# What a DUF4783 Protein Asks of a Helical Minibinder

The target is a DUF4783 domain-containing protein from Bacteria, and the sequence shown may be one domain of it.

Target sequence: MYNNIQFIVKRYSINLMLLIIMSINSSFINQENTIEKIKKAIEITSPREIINLLHDDYELNIENELINSNKNKTELVLKNFFDQQPLKTLNFIHEGEVNNEINYILAEYKTETSSYSIIIFIKKKFDNLKISRLIINKE

The binder is a minibinder of 66 residues, built mostly from helices.

Starting design: MEVPPEVRRFFMRMLRREAKRKGYDLAAEFLKEREDSEEAFQAALEAVGQGKKEEFFREVEEAARA

Predicted structure:
């Protein structure tokens, strides 16, 4: 009697542990995919893909222009930058953490005439990673 | 070390150039002198990541004048 009950409880405990492991792995995989989507959006220099990845409280700082509330304007500013400074070489230098809630990516964006330093801050929103700050400074 | 020195130097130089462009000359000198400092890197990285970059420049300027 007790041995059968303990066996059943042990099986349910194992199944619960497997569900927890699967949930953790799914969350980790989703975060990795989002970071790769962010890197891809920069690689293809796509303003549309970048604005789709912006946090609601985002800030874009390109050279001396600051934008933080209008995604349509942000798309146009990004398009103008990419059109006037076509990418030749993109190098993702480093990915790291500021703290448990903010990640960052450092990149070097080289054109025919110029080099730009890019830093991307990524913040969690409802279990999704979103770009909270995108800073592009001429070197 | 948690971050390679080359990565730390890249970030600190980027931030120094911005400080110079914006006229924060004392902050730019501070960042230049601490280019190899892990402590200064972490402080600057946190300030910029939290949207307090301009406040960080101003605080360094004020401290350097005192």
């Amino acid at each position: 009697m007790y041995n059968n009950i303990q066996f059943i409880v042990k099986r349910y405990s194992i199944n619960l542990m497997l569900l927890i492991i699967m949930s953790i792995n799914s969350s980790f995989i989703n975060q990795e995919n989002t970071i790769e989507k962010i890197k891809k959006a920069i690689e293809i220099t796509s303003p549309r893909e970048i604005i789709n990845l912006l946090h609601d409280d985002y800030e874009l700082n390109i050279e001396n222009e600051l934008i933080n509330s209008n995604k349509n304007k942000t798309e146009l500013v990004l398009k103008n930058f990419f059109d006037q400074q076509p990418l030749k070489t993109l190098n993702f230098i480093h990915e790291g953490e500021v703290n448990n809630e903010i990640n960052y990516i450092l990149a070097e964006y080289k054109t025919e005439t110029s080099s730009y330093s890019i830093i991307i801050f990524i913040k969690k929103k409802f279990d999704n990673l979103k770009i909270s700050r995108l800073i592009i400074n001429k070197e | 070390m948690e971050v390679p020195p080359e990565v730390r130097r890249f970030f600190m130089r980027m931030l120094r150039r911005e400080a110079k462009r914006k006229g924060y000359d004392l902050a730019a000198e501070f960042l230049k002198e601490r280019e190899d400092s892990e402590e200064a890197f972490q402080a600057a990285l946190e300030a910029v990541g939290q949207g307090k970059k301009e406040e960080f420049f101003r605080e360094v300027e004020e401290a350097a004048r005192a």

A structure prediction model produced every pose and every binding outcome described here; nothing was measured in a lab.

In the starting pose, the binder lies across a strand-rich face of the target. Val7, Phe10, Phe11 and Met14 on helix 1 cover the target's His94, Ile93, Leu106, Ser117 and Ile119. Leu45, Glu46 and Val48 on helix 3 sit over Val98, Tyr104 and Phe121, while the backbone of Gly49 hydrogen-bonds to the target's Arg133. At the rim, the binder's Arg17 lies against Glu139 and its Glu18 hydrogen-bonds to Asn137.

Each variant was compared with the baseline, meaning the best design so far. A variant predicted to bind better became the new baseline; otherwise the baseline stayed as it was.

## Glutamate in place of Lys22

Lys22 sits near the end of helix 1. Benchmarked against the baseline, the variant with glutamate here was predicted to rank about equally for binding, so the baseline stayed. The lysine had only grazed the target's Asn61, and the glutamate only grazed Asn64. Reversing the charge probably mattered little because neither side chain made a firm contact.

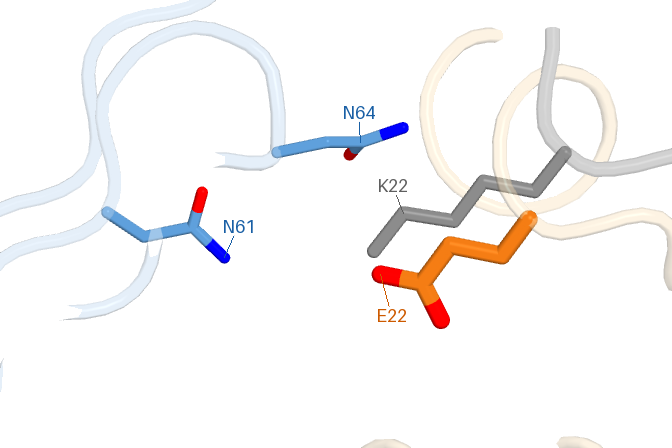
Glutamate in place of Lys22, with the old side chain in gray, the new one in orange and the target's Asn61 and Asn64 in blue. These views use one predicted model apiece and draw its polar contacts as dashes; some don't hold up in repeat predictions, and the text doesn't count them.

## Tyrosine in place of Arg21

Arg21 is next door on helix 1. Once tyrosine was introduced, the predicted interaction with the target weakened, and the change was dropped. The arginine had lightly touched the target's Asn137 and Lys138; the tyrosine settled against Asn64 instead. An aromatic ring probably gains little from a polar asparagine, though such slight contacts explain the result only in part.

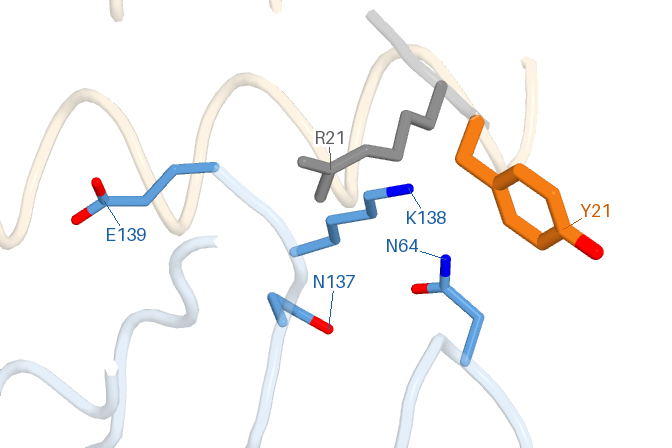
Tyrosine in place of Arg21, near the target's Asn64, Asn137 and Lys138.

## Tyrosines in place of Gly49 and Gln50

These neighbors sit at the end of helix 3. With both tyrosines in place, affinity for the target would probably decrease, and by a large margin, so the baseline was kept. Gly49 had offered its backbone to the target's Arg133, and Gln50 had brushed Asn99 and Arg133. The model could not place the double variant with any confidence, so its contacts can't be read. Two bulky rings may simply be too large for this spot, but the pair doesn't show which one did the harm.

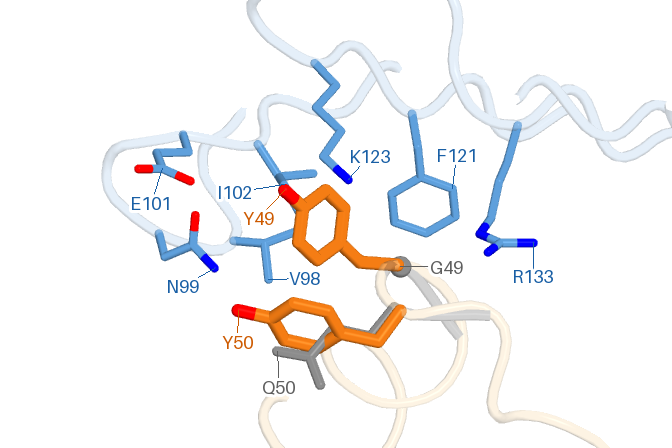
Tyrosines in place of Gly49 and Gln50, laid onto the earlier design's pose near the target's Val98, Phe121 and Arg133.

## Arginine in place of Lys53

Residue 53 is on helix 4. The predicted effect of arginine here on binding was favorable, and the variant became the new baseline. Lys53 had made only glancing contact with the target's Asn61 and Ile135. Arg53 formed a salt bridge with Glu59, hydrogen-bonded to Asn61 and lay against Ile135. Both side chains are positively charged, so the likely gain is arginine's greater capacity for hydrogen bonding.

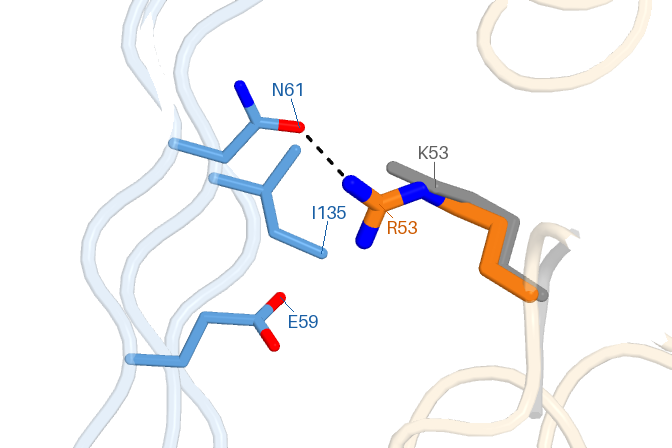
Arginine in place of Lys53, reaching the target's Glu59, Asn61 and Ile135.

## Alanine in place of Gly49

This change returned to the end of helix 3, this time with a much smaller side chain. When alanine was put into the binder, predicted affinity for the target rose, and the variant became the baseline. The backbone hydrogen bond to the target's Arg133 survived, and the residue now also touched Val98, Ile102 and Phe121. A small nonpolar methyl group plausibly suits these nonpolar neighbors.

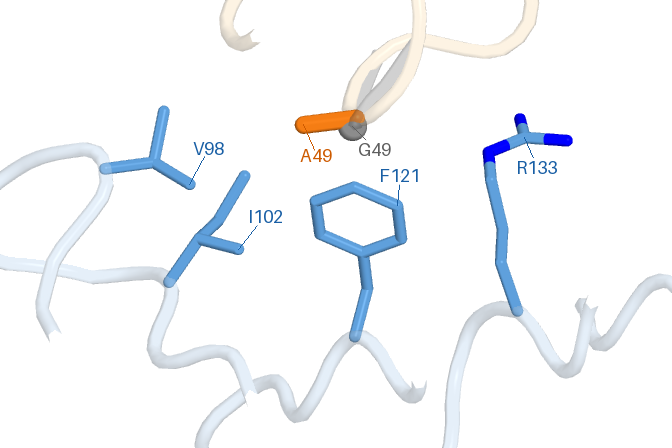
Alanine in place of Gly49, beside the target's Val98, Ile102, Phe121 and Arg133.

## Methionine in place of Glu18, isoleucine in place of Phe56

Residue 18 is on helix 1, facing the target; residue 56 is on helix 4, without steady target contact before or after. Annotation for the pair: predicted to enhance affinity, and carried forward into the baseline. Glu18 had hydrogen-bonded to the target's Asn137. Met18 gave up that bond but lay against both Asn137 and Ile135, a nonpolar contact that may account for some of the gain. Elsewhere, Met14 picked up Ile118 and Glu46 a hydrogen bond to Asn99, while Arg53 drew away from Ile135. Because the two changes came together, neither can be given the credit.

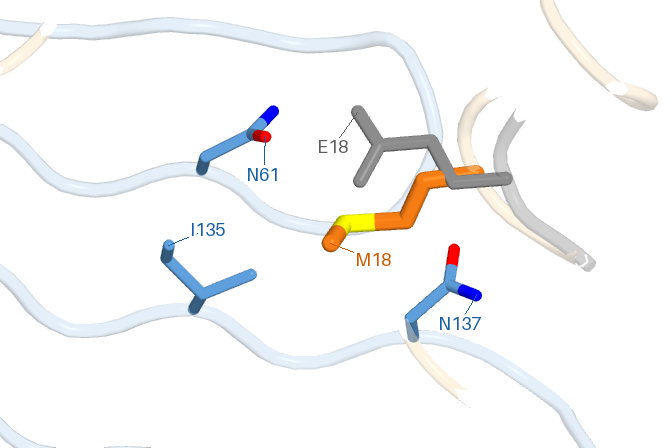
Methionine in place of Glu18, near the target's Asn61, Ile135 and Asn137.

## Methionine in place of Glu46

Glu46, on helix 3, lay against the target's Val98 and hydrogen-bonded to Asn99. Benchmarked against the baseline, the methionine variant was predicted to rank about equally, and the baseline did not move. Met46 still covered Val98 and touched Asn99, but without the hydrogen bond. More nonpolar contact may have offset the lost polar one.

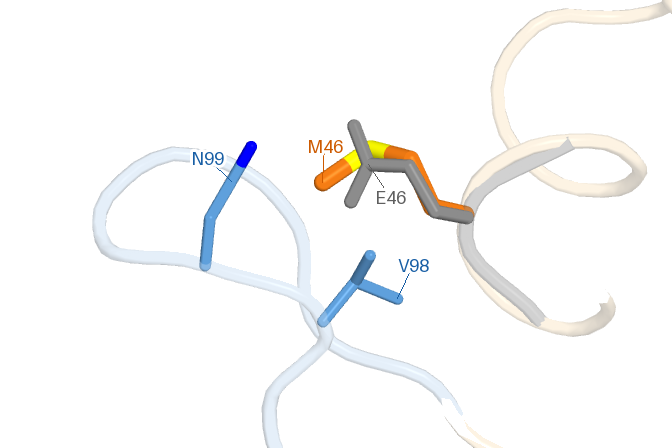
Methionine in place of Glu46, over the target's Val98 and Asn99.

## Glutamate in place of Val48

Val48 is a helix 3 residue resting on the target's Phe121. Once glutamate was introduced, the predicted interaction weakened, and the change was not kept. On paper, Glu48 gained a good deal: a salt bridge and a backbone hydrogen bond to Arg133, plus contact with Ile135. Yet the backbone bond from Ala49 to Arg133 was lost, as was Glu46's bond to Asn99. A charged group beside nonpolar Phe121 probably costs more than the salt bridge returns.

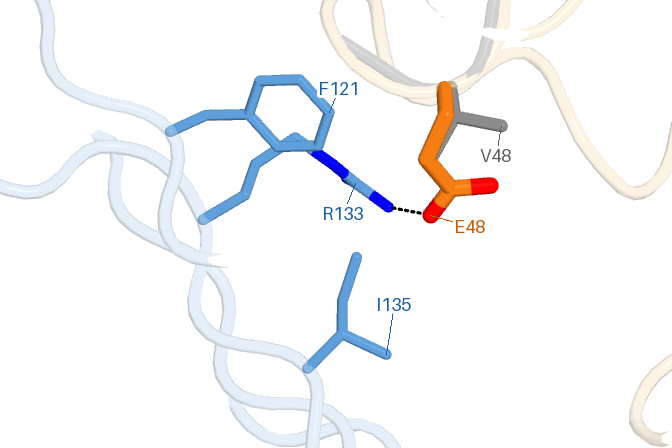
Glutamate in place of Val48, near the target's Phe121, Arg133 and Ile135.

## Methionine in place of Phe11

Phe11, on helix 1, rests on the target's Leu106 and Ile119. In the event of methionine here, affinity for the target would probably decrease, so phenylalanine stayed. Met11 reached the same two residues, so its own contacts don't explain the drop. Losing the aromatic ring may matter in a way that a list of contacts misses; Glu46's hydrogen bond to Asn99 also disappeared.

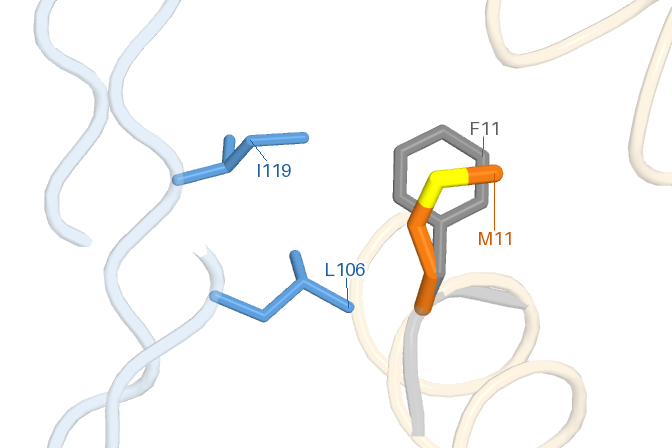
Methionine in place of Phe11, against the target's Leu106 and Ile119.

## Isoleucine in place of Val3, asparagine in place of Gly51

Both residues are in loops, Val3 ahead of helix 1 and Gly51 between helices 3 and 4. The predicted effect of the pair on binding was strongly detrimental, and the baseline was retained. Ile3 only grazed His94, where Val3 had rested firmly. Asn51 gained hydrogen bonds to the target's Glu59 and Arg133, but Met14 lost Ile118 and Glu46 lost both Val98 and Asn99. The new polar contacts evidently did not make up for this in the model, and the pair leaves open which change was responsible.

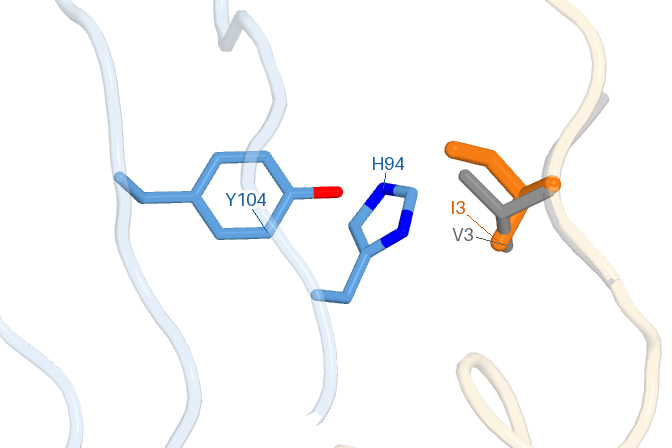
Isoleucine in place of Val3, near the target's His94 and Tyr104.

## Alanine in place of Pro4

Pro4 sits in the same leading loop. When alanine was put into the binder, predicted affinity for the target held about level, and the baseline remained. Proline had only skimmed the target's His94, and alanine made no steady contact at all. With so little at stake, a neutral result is unsurprising.

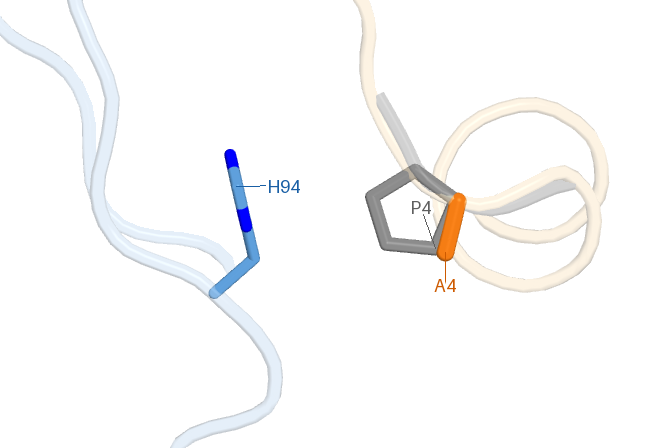
Alanine in place of Pro4, near the target's His94.

## Isoleucine in place of Met14

Met14 is at the middle of the helix 1 contact, touching the target's Ser117, Ile118, Ile119 and Ile135. Annotation for isoleucine here: predicted to reduce affinity, and so set aside. Ile14 kept Ser117 and Ile119 but lost Ile118 and Ile135. Both side chains are nonpolar, so the shorter reach of isoleucine is the likelier problem. Hydrogen bonds from Arg17 to Ser117 and from Arg53 to Asn61 were lost too.

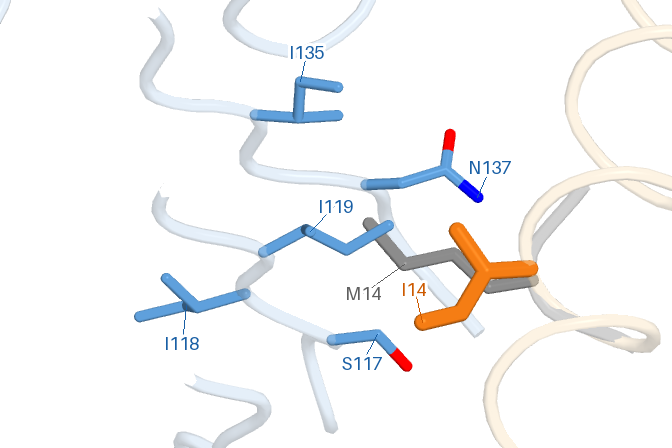
Isoleucine in place of Met14, among the target's Ser117, Ile118, Ile119 and Ile135.

## Leucine in place of Phe10

Phe10, on helix 1, spanned the target's Ile93, Leu106, Glu108 and Ser117. Benchmarked against the baseline, the leucine variant was predicted to rank lower for binding, and phenylalanine was kept. Leu10 held only Leu106, and neighboring Phe11 and Met14 lost contacts as well. Leucine is nonpolar but smaller, and probably can't cover the same area.

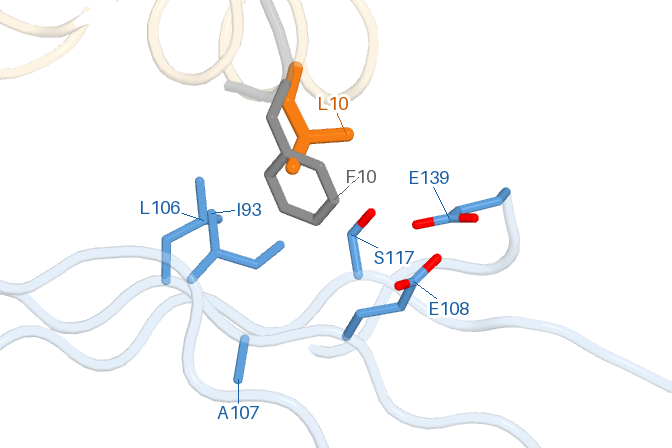
Leucine in place of Phe10, near the target's Ile93, Leu106, Glu108 and Ser117.

## Asparagine in place of Arg53

This change revisited helix 4, where the baseline's Arg53 hydrogen-bonded to the target's Asn61. Once asparagine was introduced, the predicted interaction persisted about unaltered, and the baseline stood. Asn53 lost that bond and merely grazed Arg133, while Lys22 settled against Asn64. Arg53's remaining contact was perhaps too modest for its loss to register.

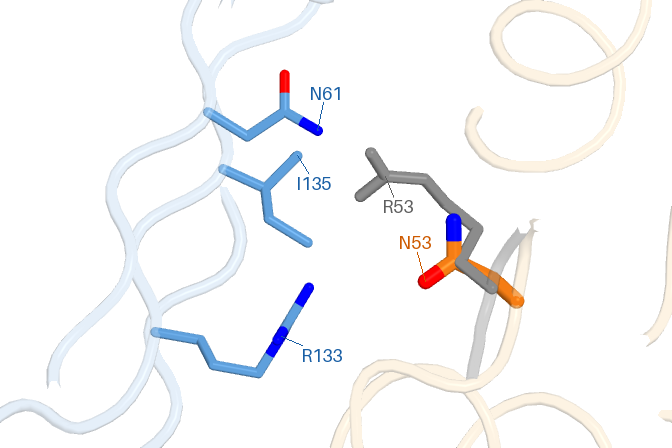
Asparagine in place of Arg53, near the target's Asn61, Arg133 and Ile135.

## Glycine in place of Met18

Met18, on helix 1, covered the target's Ile135 and Asn137. In the event of glycine here, affinity would probably decrease, so methionine stayed. Gly18, with no side chain to offer, only brushed Asn137. Hydrogen bonds from Arg17 to Ser117 and from Arg21 to Asn137 were also lost. The missing nonpolar contact is a plausible cause.

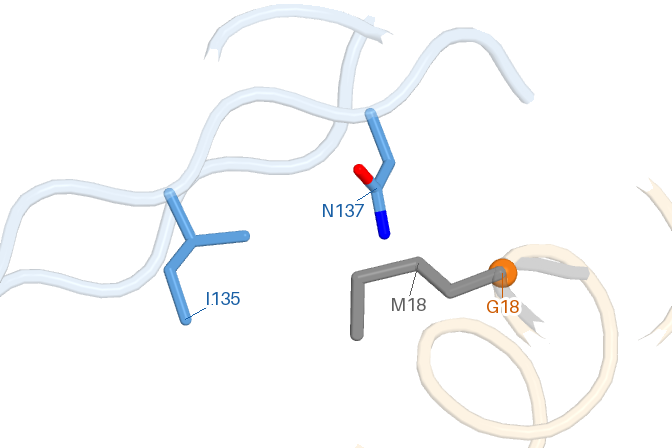
Glycine in place of Met18, beside the target's Ile135 and Asn137.

## Valine in place of Lys22, phenylalanine in place of Leu45

Lys22 is at the edge on helix 1, and Leu45 is on helix 3 over the target's Val98, Tyr104 and Phe121. The predicted effect of the pair on binding was strongly detrimental, and neither change was kept. Val22 still barely met Asn64, and Phe45 touched the same three residues as leucine. The visible losses were on helix 1, where Phe11 let go of Leu106 and Met14 of Ile118 and Ile135. The larger ring at 45 may have disturbed the fit, but the pair can't settle that.

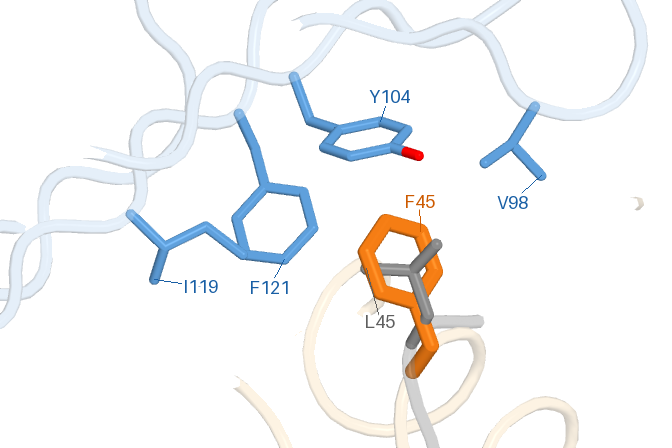
Phenylalanine in place of Leu45, against the target's Val98, Tyr104 and Phe121.

## Leucine in place of Phe11, glutamine in place of Ala49

One change is on helix 1, the other at the end of helix 3. When both were put into the binder, predicted affinity for the target fell, and the baseline held. Leu11 lost Leu106 and only grazed Ile119. Gln49 kept all of alanine's contacts, including the backbone hydrogen bond to Arg133. That makes the smaller, non-aromatic side chain at 11 the likelier culprit, without clearing glutamine.

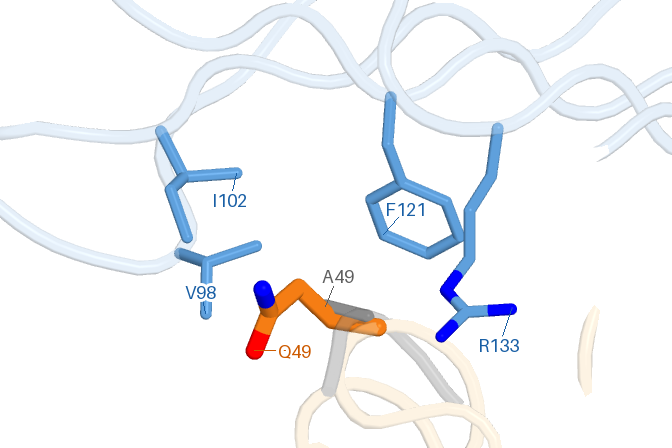
Glutamine in place of Ala49, near the target's Val98, Ile102, Phe121 and Arg133.

## Tyrosine in place of Arg17

Arg17, on helix 1, hydrogen-bonded to the target's Ser117 and lay along Glu139. Annotation for tyrosine here: predicted to reduce affinity, leaving arginine in place. Tyr17 kept Glu139 but lost the bond to Ser117. Tyrosine also lacks the positive charge that suits an acidic neighbor, which may add to the cost.

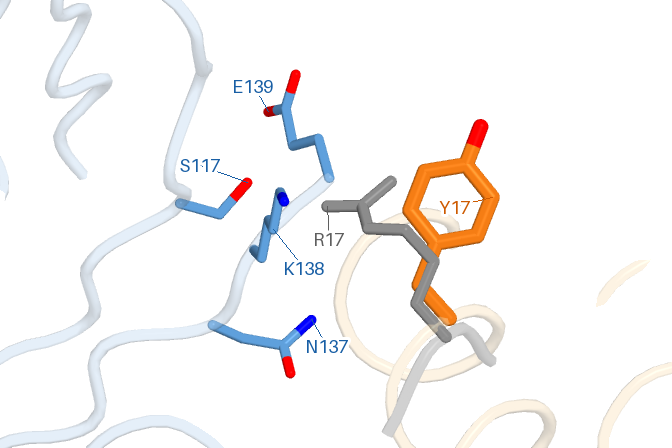
Tyrosine in place of Arg17, near the target's Ser117 and Glu139.

## Glycine in place of Met14

This change removed the side chain at the middle of helix 1's contact. Benchmarked against the baseline, the variant was predicted to rank far lower for binding, and methionine stayed. Gly14 had no steady contact with the target, giving up Ser117, Ile118, Ile119 and Ile135 together. Met18 also lost Ile135. The loss of so much nonpolar contact probably explains the size of the drop.

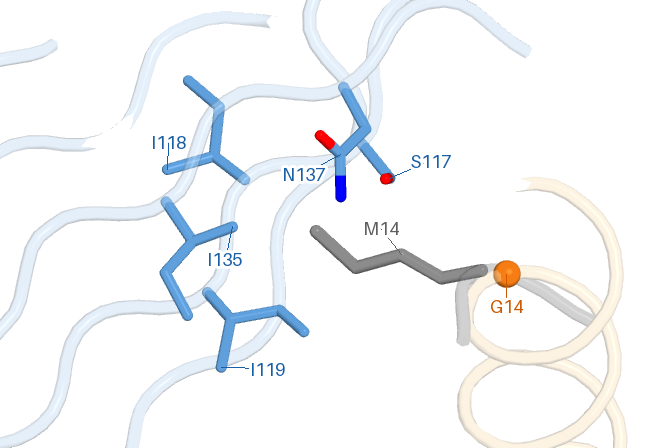
Glycine in place of Met14, facing the target's Ser117, Ile118, Ile119 and Ile135.

## The best design

The best design is therefore the starting one with Met18, Ala49, Arg53 and Ile56. It was predicted to bind far better than the start, with a confidently modelled interface.

Final design: MEVPPEVRRFFMRMLRRMAKRKGYDLAAEFLKEREDSEEAFQAALEAVAQGKREEIFREVEEAARA

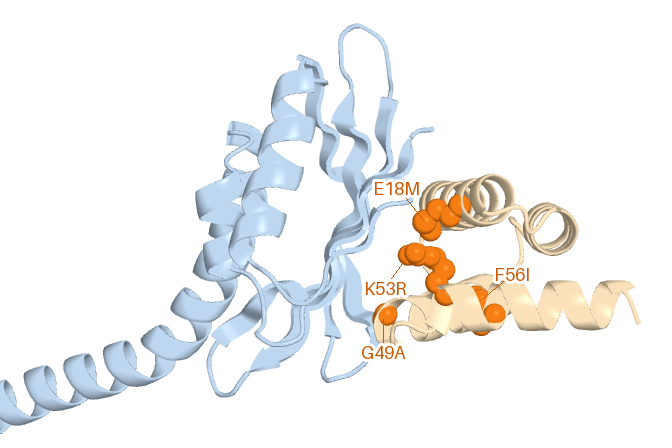
The whole final complex, with the target in pale blue, the binder in pale orange and the side chains that differ from the start as orange spheres.

## What this target wants from a binder

The predictions favor a nonpolar core on helix 1. Positions 10 and 11 should stay phenylalanine, since smaller, non-aromatic replacements did worse, although leucine at 11 was tried only alongside another change. Position 14 wants a long, nonpolar methionine: isoleucine cost affinity and glycine cost far more. Methionine at 18 beat glycine, but its advantage over glutamate was never separated from the change at 56.

On helix 3, valine at 48 suits the target's Phe121 better than a charged glutamate. Position 49 favors alanine, which adds nonpolar contact while its backbone still bonds to Arg133; bulkier residues there appeared only in losing pairs. Leucine at 45 is the safe choice, since phenylalanine was tested only in a pair that did badly.

Around the rim, arginines at 17 and 21 are worth keeping over tyrosine. Positions 4 and 46 tolerated their single changes, as did 22 when lysine became glutamate. Position 53 is less clear: arginine helped early on, yet asparagine later did about as well.

Above all, avoid trimming the nonpolar side chains of helix 1, and don't count on a new polar contact to repay a disturbed core.